# Editing a minibinder against a DUF4286 family protein

The target was a DUF4286 family protein from a Deltaproteobacteria bacterium.

Target sequence: MGDAPTTPTTERGLMLVFSNSTDPGRIAEFNRWYDEIHLREVLQVPGVVGATRYELDEDQMMPGDDGFGRRFLAIYEIEAEDLGRVRDVLRSTSGERSHSDLLELDPLPAMAIFRQLGPRMDP

Starting binder, 63 residues: MDEIDKAFIELLKLYEQYRELKEKYEEAVAKGDKKKAEELLKKVEEAFKKFKKEYYKYNFFDV

The two are predicted to dock like this:
């Protein structure tokens, strides 16, 4: 008696989105839009199974480390038989999601998708 | 190359055109060339408006 394989048909990954707000005086408004509207819209895409937002911490590993010039980070957990399909749907449905004039476009948000290499490790 | 790829490439081209003008504007300001800076500012604003118009068709970076 053995356990069934748990990993061969499911891919897991992260989509990281680094961004700024255009207006430091309206950060709370920017965060409300992102947290209360935008994250929920992205979570509706099949294969996006979780989302967490982070703000650049004031203590970094090296002097001058600045989050690649972006103060905010959204991390989406993605899980599907084919992560490329999730990417395709995210791209094709982007025009259906809300936007905010408070999202800084200069510099552009930075995005990357990472596929999980190995199992989660605990202490 | 699919239609989404083409749209993204066009958007980035518009962004790069905007950035090029903005850098020239910033250079004119740094040199104190007020007339050239004023002329370039109009072009910068027009280029950014064009970029934003195309961006809002797709919201590529709103994720």

All structures and binding outcomes here were computed, and none was measured in an assay.

## The second helix and the tail

In step 1, predicted binding after Phe51→Ile was on par with that of the running best, the starting design, so the edit was not kept. Phe51, in the binder's second helix, had packed against target Leu105 and Leu108, whereas isoleucine only grazed Leu105. Binder Phe48 came into contact with Leu105 and may have compensated.

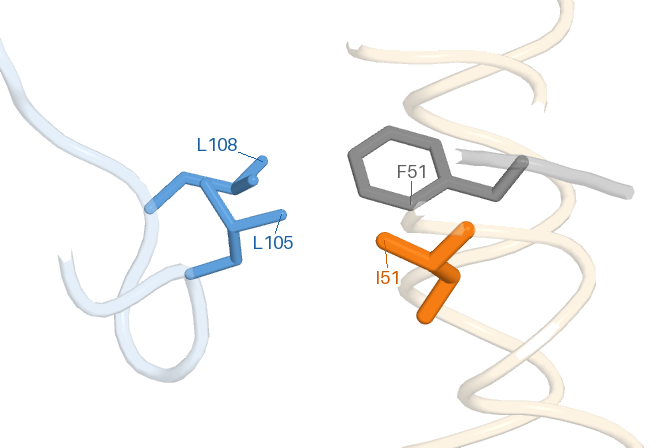
Phe51→Ile beside target Leu105 and Leu108, with the old side chain gray, the new one orange and target residues blue. Throughout, dashed lines are the polar contacts of just the one model drawn; the discussion ignores those that don't recur across predictions.

In step 2, modelling suggested that Phe60→Asn did not affect recognition of the target. This phenylalanine, in the binder's C-terminal tail, had only brushed target Ser94 and Met111. Asparagine hydrogen-bonded to the target's Ser98 backbone and packed on His99, but binder Val63 lost contact with Met111. Gains and losses apparently balanced, and Phe60 stayed.

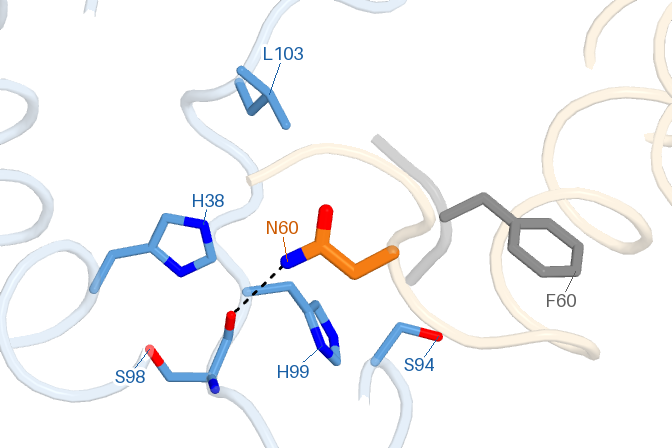
Phe60→Asn with target His38, Ser94, Ser98, His99 and Leu103.

## The first helix, facing target Asp106 and Arg91

Step 3 introduced Tyr18→Lys, and predicted binding loosened. Tyr18, in the binder's first helix, had both packed on and hydrogen-bonded to Asp106 in a target loop. Lysine formed a salt bridge instead, while binder Arg19 lost its own. With binder Arg19 and Lys22 already pairing with this aspartate, another positive charge may merely have competed.

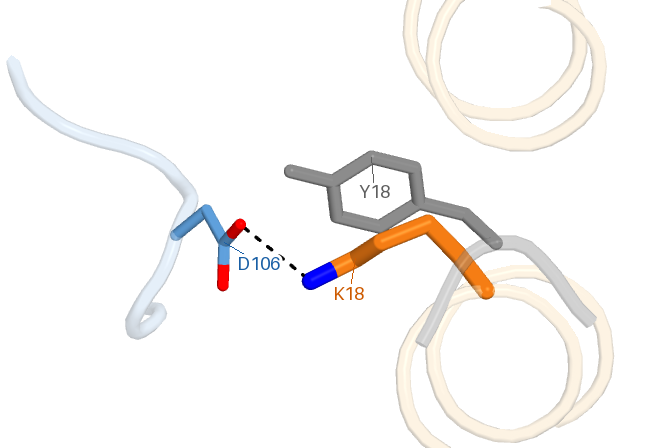
Tyr18→Lys beside target Asp106.

With Asp5→Ala and Phe60→Ala in step 4, the binder was expected to bind the target worse. Asp5, early in the first helix, had formed a salt bridge with target Arg91, which uncharged alanine hardly reached. Ala60 lost the phenylalanine's faint contacts. The broken bridge seemed the likelier cause, though the edits were not separated.

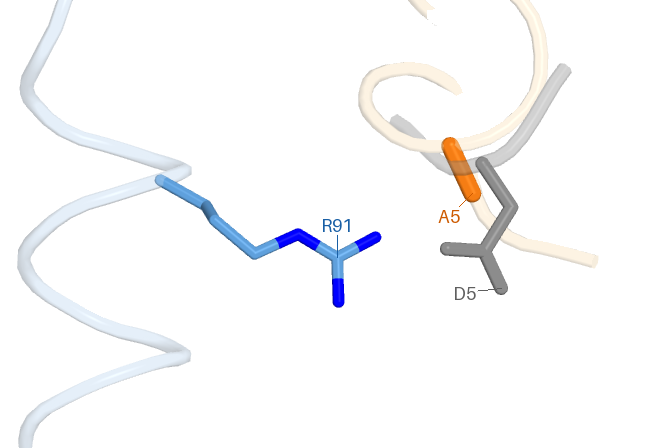
Asp5→Ala beside target Arg91.

In step 5, the modelled complex bearing Tyr18→His was likely looser than with the running best. Histidine kept both the hydrogen bond and the packing with target Asp106, so its own contacts did not explain the result. Binder Tyr15, however, let go of Asp106, suggesting that the smaller ring had unsettled its neighbour.

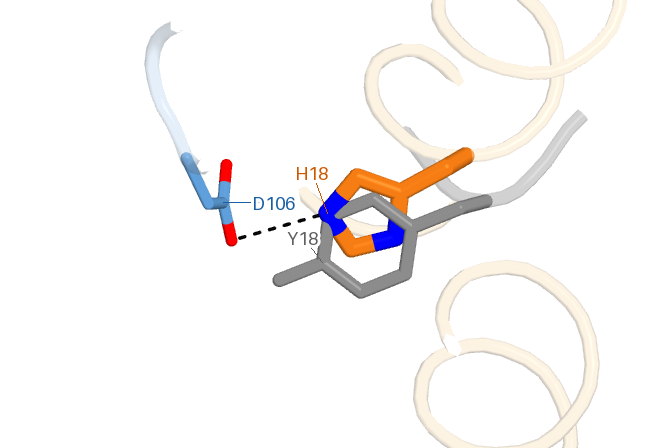
Tyr18→His beside target Asp106.

In step 6, Asp2→Leu was predicted to hinder binding. Asp2, just ahead of the binder's first helix, had formed a salt bridge with target Arg91, while leucine found no lasting contact. A negative charge probably suited this arginine better than a hydrocarbon did. The starting design remained the running best.

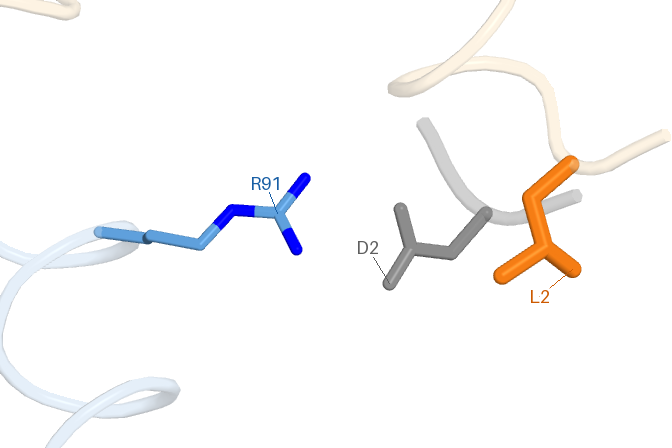
Asp2→Leu near target Arg91.

## The tail and the helix leading into it

In step 7, predicted binding after Phe61→Trp and Asp62→Ala was better than that of the running best. Trp61 packed on target Leu108, Pro109 and Met111, as phenylalanine had. Ala62 gave up packing on target His38 and His99 but kept the backbone hydrogen bond to His38. Elsewhere, binder Tyr15 and Asn59 gained hydrogen bonds to the target backbone at Leu105 and Ser98, respectively.

The larger ring may have covered the hydrophobic patch more fully, or removing the aspartate may have spared the cost of burying a charge. Neither edit could be credited alone, and both were carried forward.

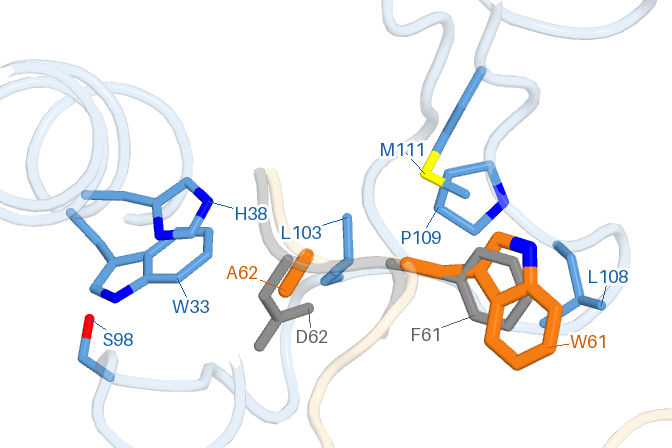
Phe61→Trp and Asp62→Ala with target Trp33, His38, Ser98, Leu103, Leu108, Pro109 and Met111.

In step 8, modelling suggested that Tyr55→Asn with Tyr58→Ala, both in the second helix, left recognition about the same. Asn55 lost most of the tyrosine's packing on target Leu105. Ala58 retained the hydrogen bonds to target Ser94 and Gly95, which used the binder's backbone and needed no ring. The pair was not kept.

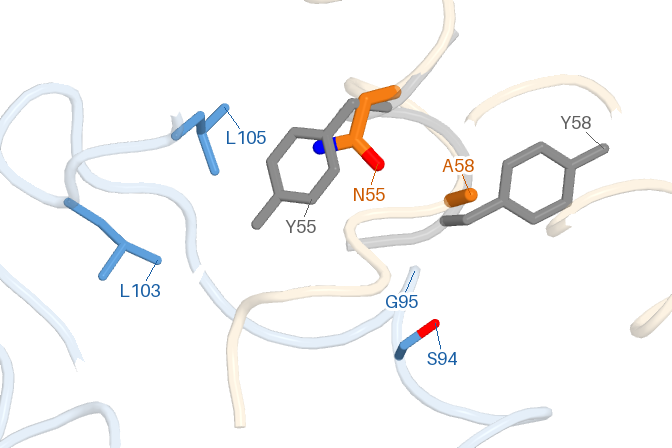
Tyr55→Asn and Tyr58→Ala with target Ser94, Gly95, Leu103 and Leu105.

## Aromatic residues of the first helix

Introducing Phe8→His in step 9 gave looser predicted binding. Phe8 had touched target Arg91 only lightly, and histidine made no stable contact. So small a loss did not readily explain the outcome, although a more polar ring may lie less well against the arginine.

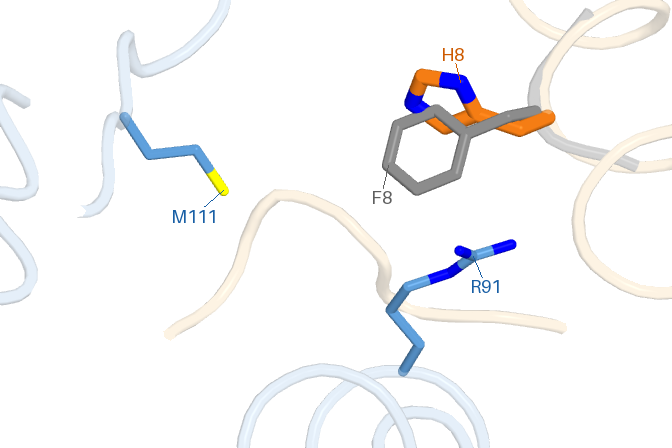
Phe8→His with target Arg91 and Met111.

With Tyr15→Met in step 10, the binder was expected to bind worse. Tyr15 had packed on target Leu108 and hydrogen-bonded to Asp106 and the Leu105 backbone. Methionine preserved only the packing. The position seemed to need the tyrosine's hydroxyl as well as its bulk.

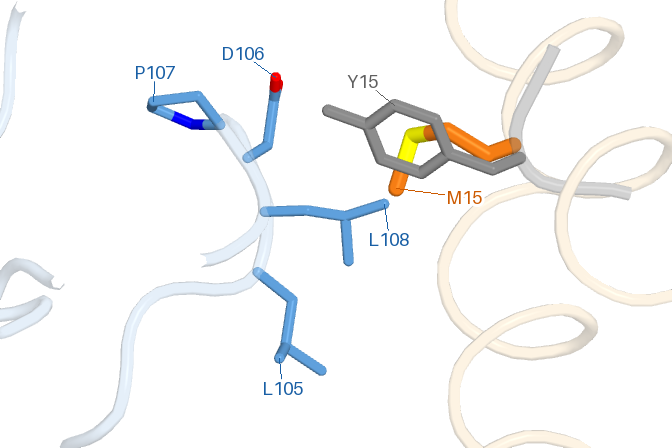
Tyr15→Met with target Leu105, Asp106, Pro107 and Leu108.

In step 11, the modelled complex bearing Tyr18→Arg was far looser than with the running best. Arginine packed on target Asp106 and replaced the hydrogen bond with a salt bridge, but binder Tyr15 lost its hydrogen bonds to Leu105 and Asp106. As with lysine, the new charge pair appeared to come at a neighbour's expense.

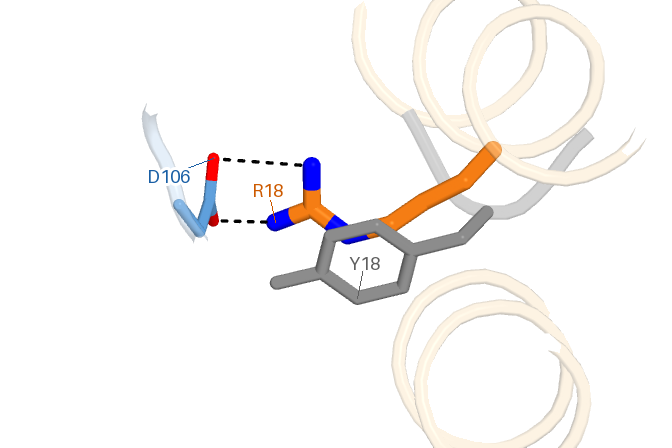
Tyr18→Arg beside target Asp106.

In step 12, Tyr18→Phe with Lys22→Gln was predicted to hinder binding. Phe18 still packed on target Asp106 but had no hydroxyl to offer it. Gln22, a turn further along the helix, lost the lysine's salt bridge to the same residue. Either loss could have been responsible. None of steps 9 to 12 was carried forward.

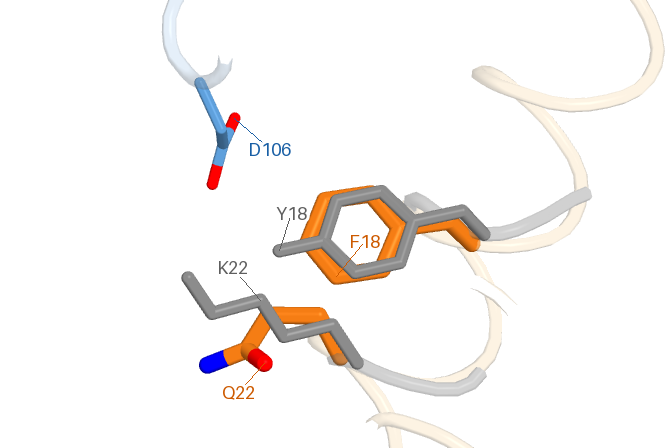
Tyr18→Phe and Lys22→Gln beside target Asp106.

## The tail's path across the target

In step 13, predicted binding after Tyr58→Phe and Phe60→Met was worse than that of the running best. Phe58 kept the backbone hydrogen bond to target Ser94 but lost the one to Gly95. Met60 only skimmed Ser94, and binder Ala62 lost its bond to target His38. Since alanine at 58 had preserved that position's bonds, a shift of the tail seemed likelier than a need for the hydroxyl. The pair was dropped.

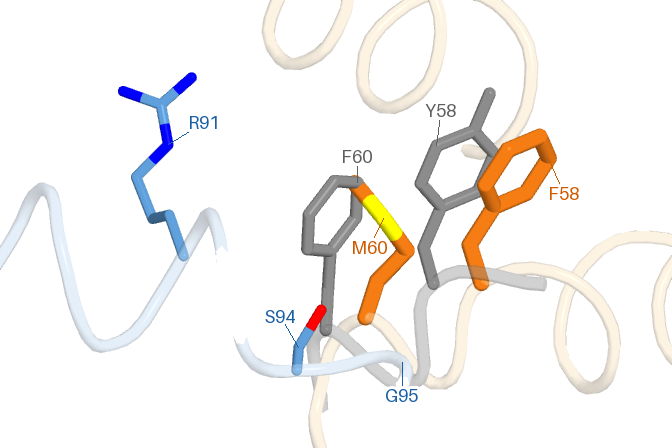
Tyr58→Phe and Phe60→Met with target Arg91, Ser94 and Gly95.

In step 14, modelling suggested that Asn59→Met enhanced recognition of the target. Asn59, at the start of the tail, had packed on target Ser94 and hydrogen-bonded to the backbone of Arg97 and Ser98. Methionine gave up those bonds and lay against Ser94, Gly95, Arg97 and His99. Its long, flexible side chain probably gained more from broad packing than the amide had from bonds that compete with water. This design became the running best.

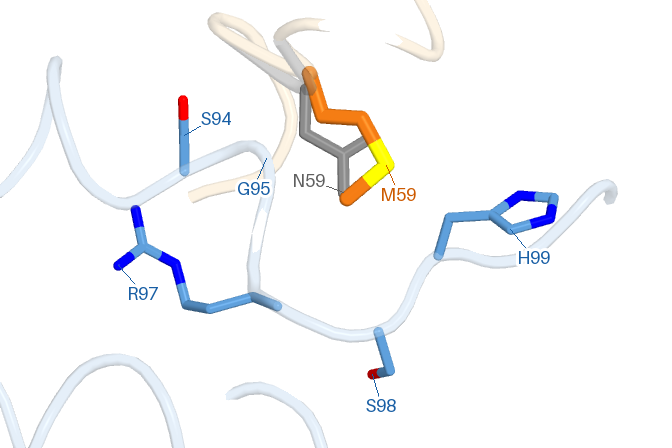
Asn59→Met with target Ser94, Gly95, Arg97, Ser98 and His99.

Step 15 introduced Trp61→Phe and Val63→Ser, and predicted binding became far looser. Phe61 still packed on target Leu108 and Pro109 but no longer on Met111. Ser63, the binder's terminal residue, kept its backbone hydrogen bonds to target Tyr34, His38 and Tyr76, yet lost the valine's packing on the strand residues Met15, Val17 and Met111. A polar side chain was probably a poor fit for that nonpolar surface, though the smaller ring may have shared the blame. Neither edit was kept.

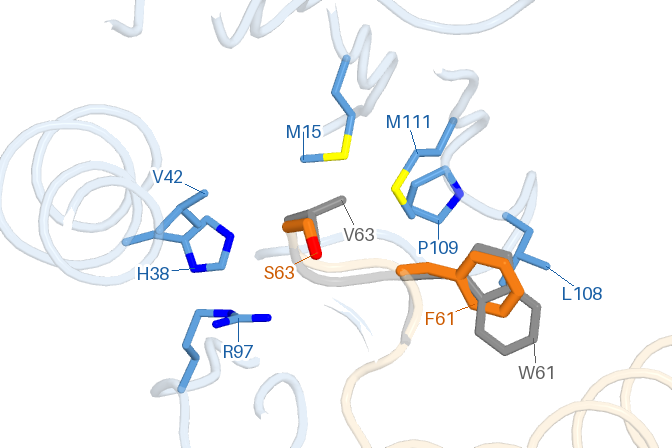
Trp61→Phe and Val63→Ser with target Met15, His38, Val42, Arg97, Leu108, Pro109 and Met111.

## The first helix and charged side chains

With Phe8→Glu and Tyr15→Arg in step 16, the binder was expected to bind far worse. In the running best, Phe8 had packed on target Arg91, and Tyr15 had engaged target Leu105, Asp106 and Leu108. The variant could not be placed reliably on the target, so its contacts were unknown. Each new charge complemented a nearby target residue on paper, but losing the aromatic rings presumably outweighed that. The pair was not kept.

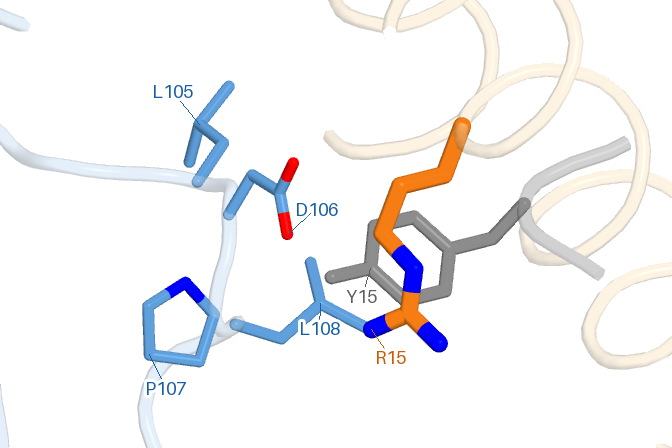
Tyr15→Arg with target Leu105, Asp106, Pro107 and Leu108.

## What the target wants from a binder

The best design overall came from step 14 and carried Asn59→Met, Phe61→Trp and Asp62→Ala. It was predicted to bind far better than the starting design, with a confidently modelled interface.

Final binder: MDEIDKAFIELLKLYEQYRELKEKYEEAVAKGDKKKAEELLKKVEEAFKKFKKEYYKYMFWAV

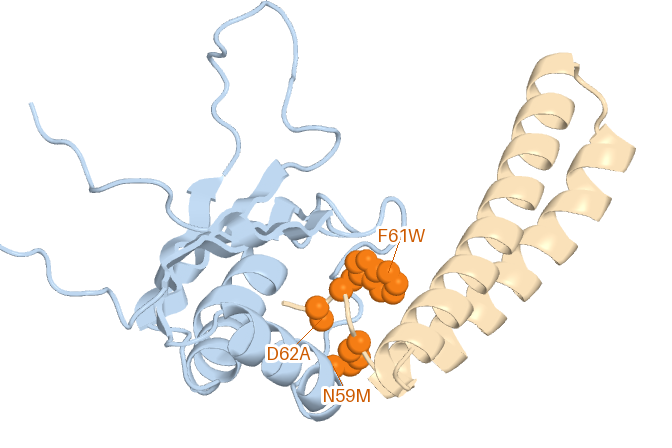
The whole final complex, with the target pale blue, the binder pale orange and side chains that differ from the start as orange spheres.

The predictions favored a nonpolar tail. Methionine suited binder position 59, along target Ser94 to His99. Tryptophan at 61, over target Leu108, Pro109 and Met111, was favored together with alanine at 62. Valine at 63 packed on the target's strands while its backbone bonded to target Tyr34, His38 and Tyr76.

On the first helix, the predictions favored tyrosines at 15 and 18, combining packing with hydrogen bonds around target Asp106, and supported by salt bridges from binder Arg19 and Lys22. Facing target Arg91, they favored phenylalanine at 8 and aspartates at 2 and 5, although Asp5 was changed only in a pair and Asp2's bridge was absent from the final model. Binder positions 51, 55, 58 and 60 tolerated some substitutions without gain, but Phe58 with Met60 was disfavored.

The predictions argued against trading the first helix's aromatic rings for charges, stripping away hydrogen-bonding partners of target Asp106, and making the tail's hydrophobic contacts smaller and more polar.